Side-chain swaps in a minibinder designed against SecB

The target is the preprotein translocase subunit SecB from Roseburia intestinalis.

Target sequence: MNVTCADMAVVEVKFSRNIEFNSDQETEVSVKVEPVYGINENPEAENSRLMLSFTAGEEENKNNPFFCKIVIAGIYEWNGASAEDAEKEIMTTGIKQLMSFVTAYFHDLTLKSGLQPVILPPMEFDDVQ

Starting binder sequence: SLKEKLKEYNEEHDGKWQVVVLKIDGKKPEVHILYSRDLERMLKRAKRYRKEGFKVFLDGIEV

Binding has not been measured, and every structure and outcome described here is a computed prediction.

Once the swap of Leu22 to Met is in the binder's first strand, affinity is predicted to be higher. The leucine makes no lasting contact, whereas methionine lies against target Pro121 and Met123, a nonpolar surface that its longer, flexible side chain plausibly reaches more easily. Binder Gln18 also takes up contact with target Gln116 and Val118, while binder His13 lets go of Gln116. This mutant becomes the parent sequence, the design on which further swaps are made and against which they are judged.

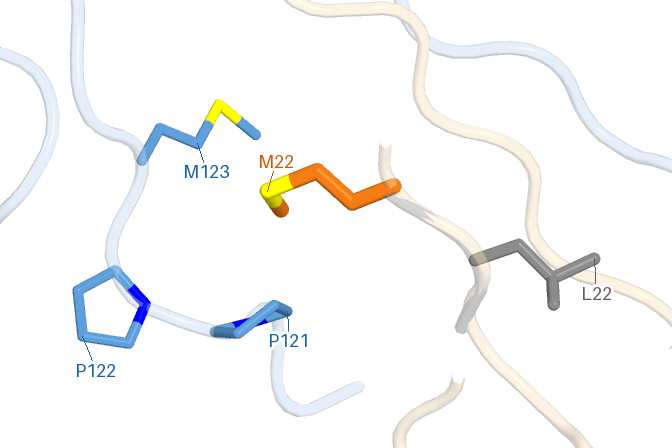
Leu22 to Met beside target Pro121, Pro122 and Met123, with the old side chain in gray, the new one in orange and target residues in blue. These views use one predicted model apiece and draw its polar contacts as dashes; some don't hold up in repeat predictions, and the text doesn't count them.

Predicted binding after the swap of Lys27 to Leu, in a binder loop, is stronger. The lysine only grazes target Gln129, but leucine settles against target Met91, Phe125 and Val128. The gain probably comes from covering these hydrophobic residues with an uncharged side chain. Leu27 joins Met22 in the parent sequence.

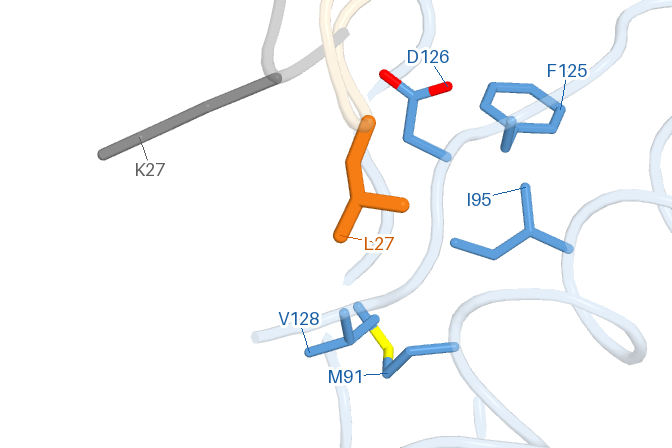
Lys27 to Leu, with the old binder laid onto the new pose, near target Met91, Ile95, Phe125, Asp126 and Val128.

Changing Pro29 to Ala in the second strand leaves the binder's modelled hold on the target about as it was. Proline touches target Val33, Met123 and Phe125, and the smaller alanine retains only Phe125. The full proline ring therefore appears dispensable, and the parent sequence stays as it is.

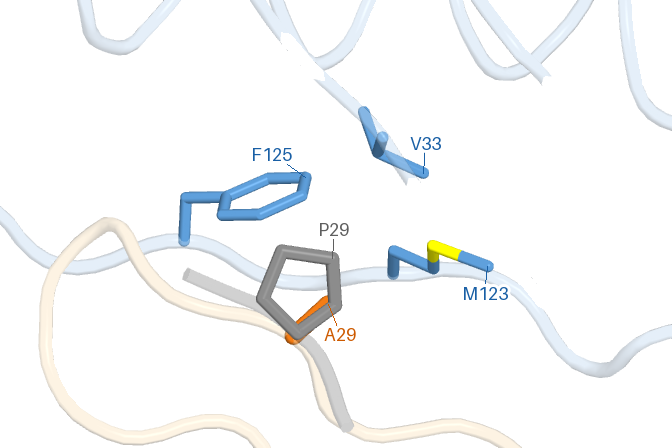
Pro29 to Ala, shown with target Val33, Met123 and Phe125.

The Met22 to Phe mutant is expected to lose a great deal of affinity. Phenylalanine meets the same target residues as methionine, Pro121 and Met123, but binder Tyr9 and Gln18 lose their hydrogen bonds to target Gln116, and binder Val20 leaves target Leu120. A rigid ring may fit here only by displacing the rest of the first strand. Met22 is retained.

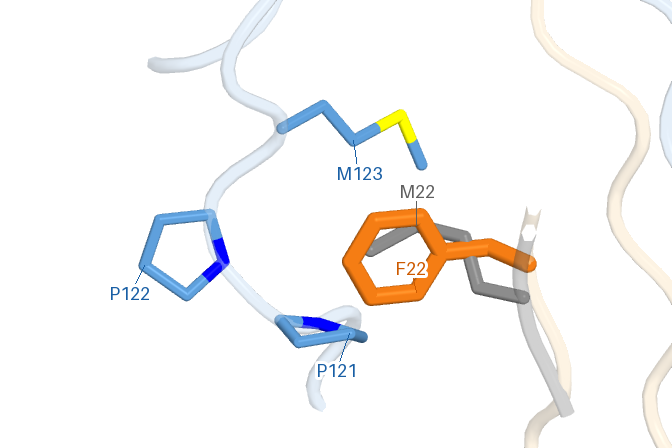
Met22 to Phe, shown with target Pro121, Pro122 and Met123.

By the model's reckoning, the Arg41 to Met mutant binds about as well as the parent sequence. From the binder's second helix, arginine rests against target Glu26 and forms a salt bridge with it. Methionine preserves the contact without the charge, which suggests that this ion pair contributes little. The swap is not carried forward.

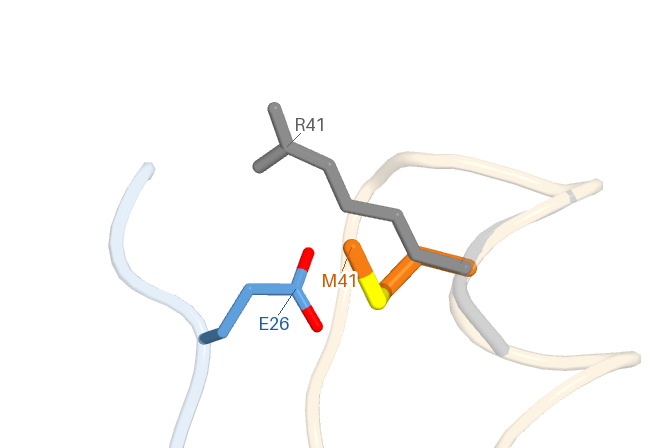
Arg41 to Met beside target Glu26.

With Tyr9 changed to Ala in the binder's first helix, computed affinity is essentially unchanged. The tyrosine hydrogen-bonds to target Gln116, while alanine has no stable contact with the target. This bond thus seems expendable, and its loss in other mutants is more likely a sign of rearrangement than a cause of weaker predicted binding. The parent sequence keeps Tyr9.

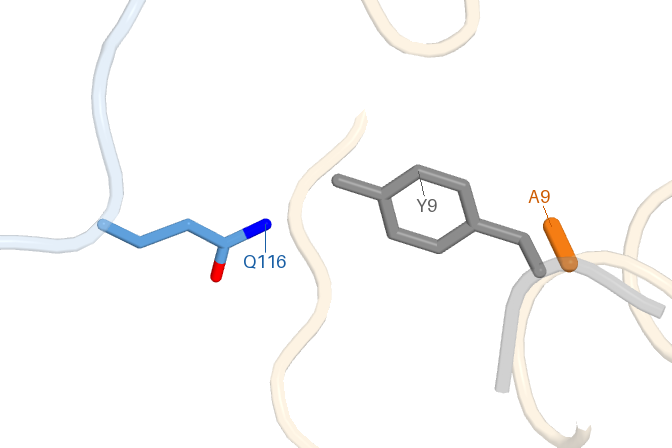
Tyr9 to Ala beside target Gln116.

Binding after the swap of Arg45 to Tyr, in the second helix, is predicted to be about the same. Arginine forms a salt bridge with target Glu28 and a hydrogen bond to the backbone of target Thr27. Tyrosine instead leans on target Glu26 and hydrogen-bonds to it, so one set of polar contacts may simply compensate for another. Arg45 stays.

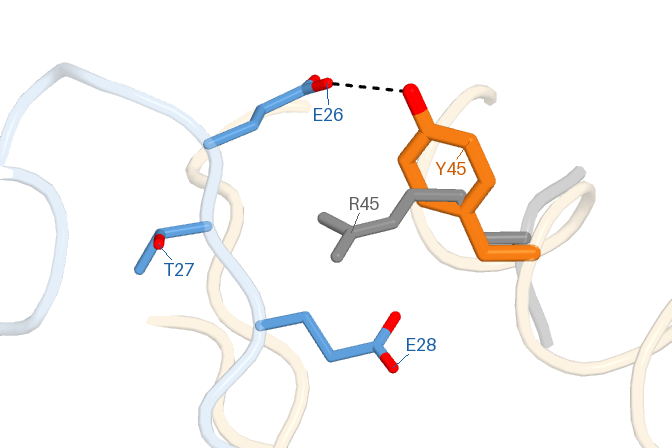
Arg45 to Tyr, shown with target Glu26, Thr27 and Glu28.

Replacing Phe57 with Met in the binder's third strand loosens its predicted hold on the target. The phenylalanine lies against target Pro121. Methionine reaches both Pro121 and Ile119 of the target, but the binder shifts its pose, and binder Gln18 loses its hydrogen bond to the backbone of target Gln116. Aromatic rings stack well on proline, and a flexible chain may be a poorer anchor. The parent sequence is unaltered.

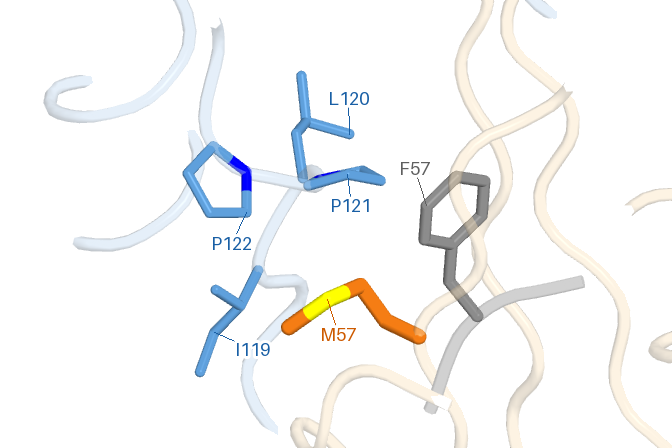
Phe57 to Met, shown with target Ile119, Leu120, Pro121 and Pro122.

The Gly26 to Lys mutant is predicted to lose affinity. In the loop after the binder's first strand, glycine makes a main-chain hydrogen bond with target Asp126. Lysine loses this bond and only brushes target Asp126 and Asp127, despite their opposite charge, while binder Ile24 parts from target Phe125. The loop may need a backbone conformation that glycine adopts most readily, and Gly26 is kept.

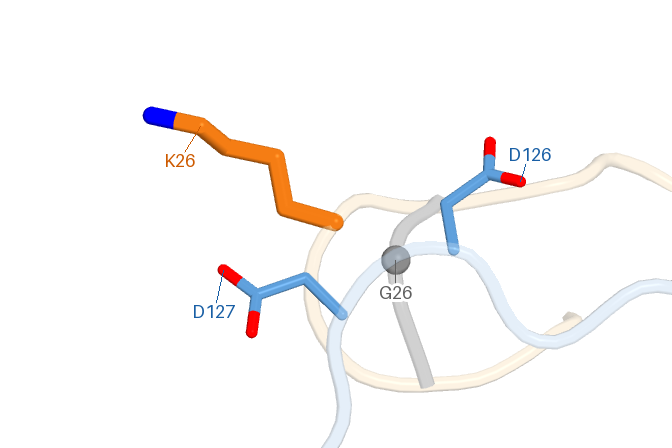
Gly26 to Lys beside target Asp126 and Asp127.

In the model, the Ser36 to Gly mutant is roughly as good a binder as the parent sequence. Serine, at the end of the second strand, touches and hydrogen-bonds to target Glu26, whereas glycine scarcely meets target Gln25 and Glu26. Binder Arg37 also loses its bonds to target Ser23. These polar contacts may be worth little because water can replace them. The swap is set aside.

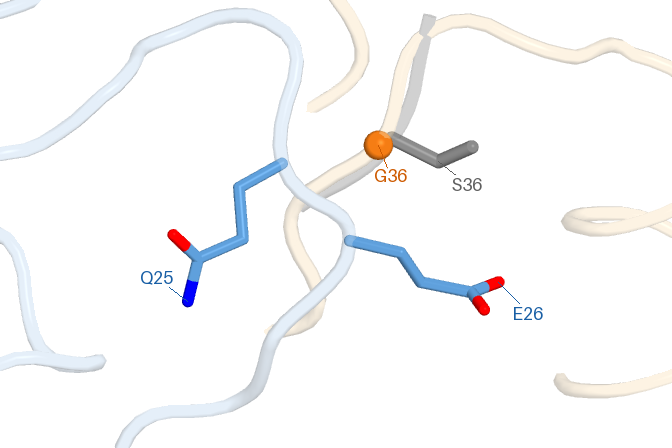
Ser36 to Gly beside target Gln25 and Glu26.

Once Phe57 is changed to Ser, predicted affinity is far lower. The small polar side chain gives up the contact with target Pro121 and makes only a glancing one with target Ile119, and binder Ile24 comes away from target Glu124 and Phe125. Serine presumably offers too little surface to stand in for the ring, so Phe57 remains.

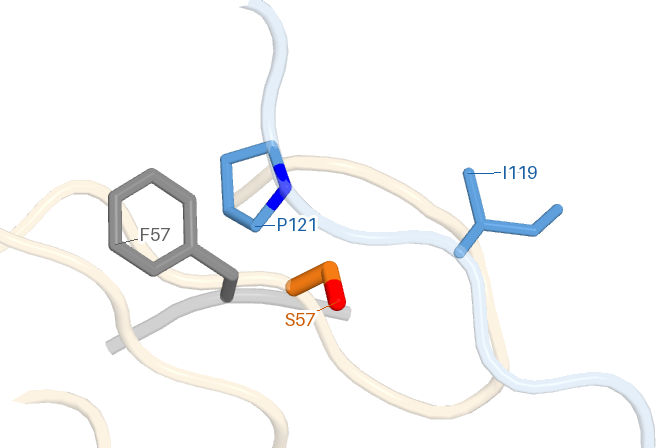
Phe57 to Ser, shown with target Ile119 and Pro121.

Modelled binding after the swap of Leu34 to Phe, in the second strand, is much weaker. Both side chains rest on target Glu28, so the local contact does not explain the result. Elsewhere, binder Gln18 and Tyr9 release target Gln116, and binder Lys16 engages target Ser23, Asp24 and Gln25. The larger ring may disturb the way the binder packs or seats itself. The parent sequence keeps Leu34.

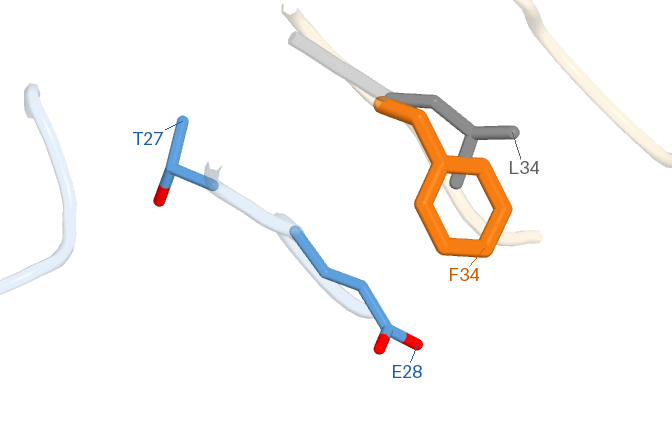
Leu34 to Phe, shown with target Thr27 and Glu28.

The swap of Pro29 to Asp leaves the computed hold on the target looser than that of the parent sequence. Aspartate still touches target Met123 and gains a hydrogen bond to the backbone of target Glu124, but it loses target Val33 and Phe125. Since alanine is tolerated here, the likely difficulty is less the missing proline than a negative charge among hydrophobic residues. Pro29 is retained.

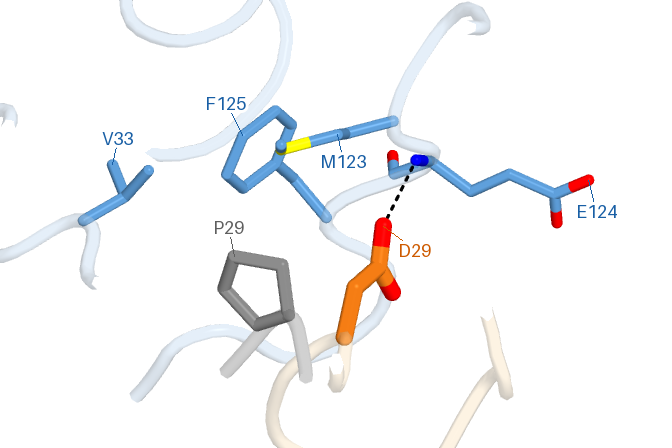
Pro29 to Asp, shown with target Val33, Met123, Glu124 and Phe125.

The Leu27 to Ile mutant is expected to keep about the affinity of the parent sequence. Isoleucine stays on target Phe125 and exchanges target Met91 and Val128 for target Ile95. This patch seems to ask for hydrophobic character more than for one exact shape. Leu27 stays in place.

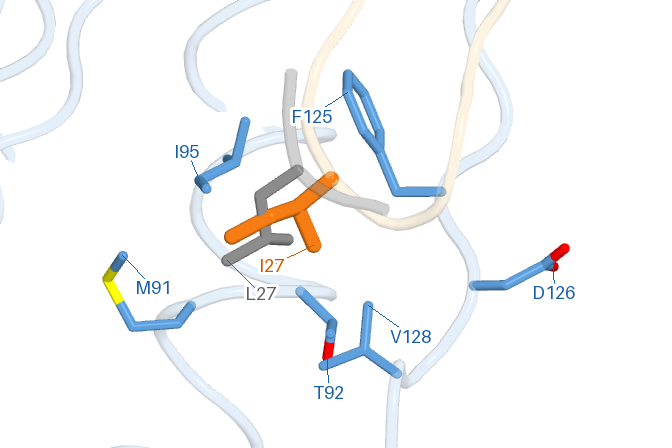
Leu27 to Ile among target Met91, Thr92, Ile95, Phe125, Asp126 and Val128.

By the model's estimate, the Phe57 to Leu mutant is a much weaker binder than the parent sequence. Leucine keeps the contact with target Pro121 and adds target Ile119, yet binder Gln18 loses its bond to the backbone of target Gln116, and binder Pro29 leaves target Phe125. Taken with methionine and serine, this suggests that the flat aromatic ring matters and that hydrophobicity alone is insufficient. The swap is rejected.

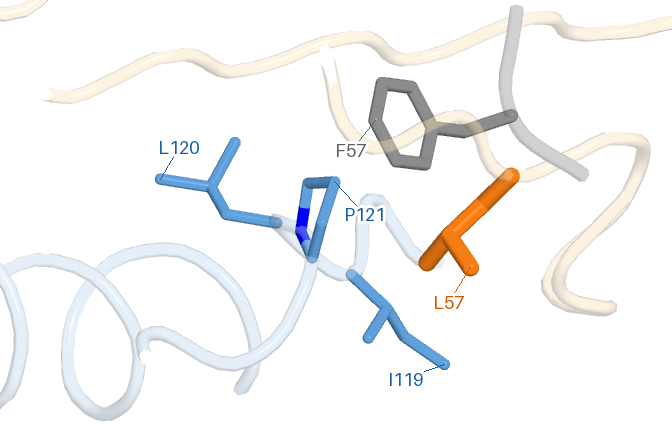
Phe57 to Leu, shown with target Ile119, Leu120 and Pro121.

Once Ile33 is swapped to Tyr in the second strand, affinity is predicted to fall sharply. Isoleucine sits among target Val29, Phe106 and Val118, and its backbone hydrogen-bonds with that of Val29. Tyrosine preserves this pairing and touches Val29 and Val118, but meets target Phe66 in place of Phe106. The ring and its hydroxyl are probably too long and too polar for this hydrophobic pocket. Ile33 is kept.

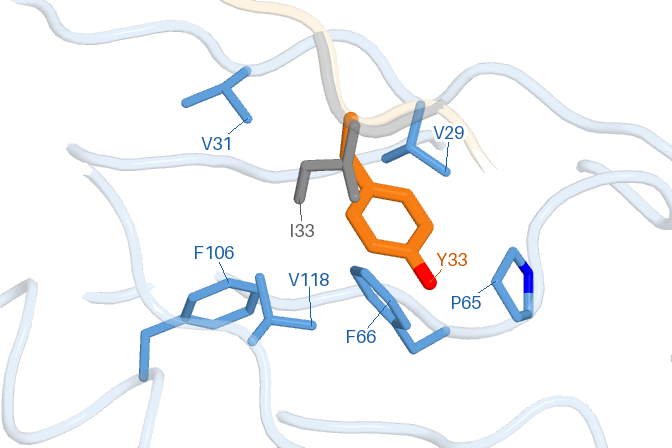
Ile33 to Tyr among target Val29, Val31, Pro65, Phe66, Phe106 and Val118.

Predicted binding after the swap of Trp17 to Leu, at the start of the first strand, is stronger. Neither the tryptophan of the parent sequence nor the leucine holds a steady contact with the target, so the effect appears indirect. The neighbouring binder Lys16 gains a hydrogen bond from its backbone to target Gln116, while binder Arg37 loses its bonds to target Ser23. Removing the bulky ring may let the adjoining loop settle closer, although the contacts do not establish this. Leu17 enters the parent sequence.

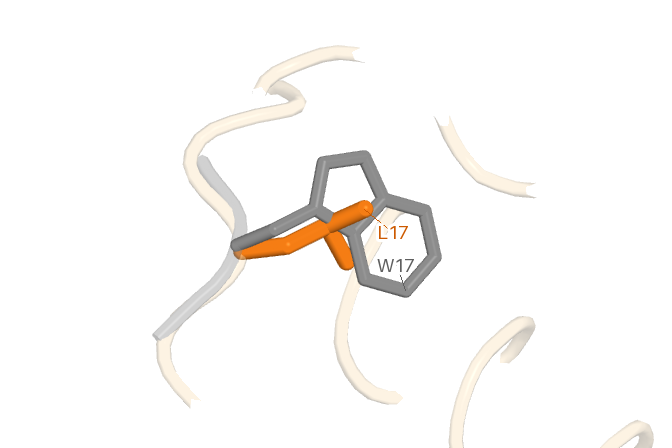
Trp17 to Leu, with no target residue near enough to be drawn.

Changing Val20 to Ile in the first strand leaves the predicted hold on the target much as it was. Valine touches target Leu120, and the longer isoleucine reaches target Pro121 as well. The extra methylene group seems to be accommodated without benefit, and the parent sequence keeps Val20.

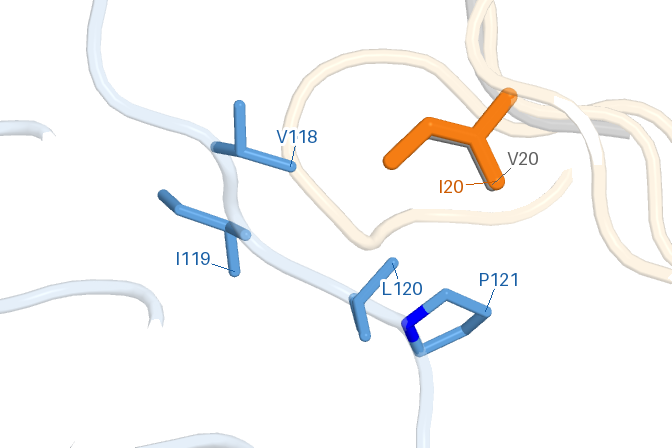
Val20 to Ile, shown with target Val118, Ile119, Leu120 and Pro121.

The best design overall combines Leu22 to Met, Lys27 to Leu and Trp17 to Leu. It is predicted to bind far better than the starting design, and its interface is modelled with confidence.

Final binder sequence: SLKEKLKEYNEEHDGKLQVVVMKIDGLKPEVHILYSRDLERMLKRAKRYRKEGFKVFLDGIEV

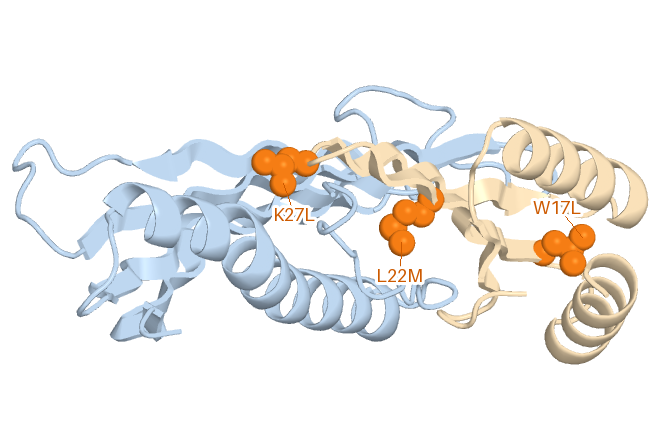
The final complex, with the target in pale blue, the binder in pale orange and the side chains that differ from the start as orange spheres.

The predictions favor a binder that pairs its backbone with the target's strand and covers the hydrophobic surface beside it. Binder Val31, Ile33 and Tyr35 make the main-chain bonds to target Val31, Val29 and Thr27, and binder Gly60 adds one to target Ile119. Along the target's loop from Gln116 to Phe125, the preferred binder residues are valine or isoleucine at position 20 against Leu120, flexible methionine at 22 against Pro121 and Met123, and phenylalanine at 57 against Pro121. Target Phe125 is suited by leucine or isoleucine at binder position 27 and proline or alanine at 29. Elsewhere in the binder, isoleucine is favored at 33, leucine at 34, glycine at 26, and leucine over tryptophan at 17.

The polar side chains at binder positions 9, 36, 41 and 45 can each be replaced with little predicted effect. The choices to avoid, according to the models, are phenylalanine at binder position 22 or 34, tyrosine at 33, lysine at 26 or 27, aspartate at 29, and any of the non-aromatic residues tried at 57.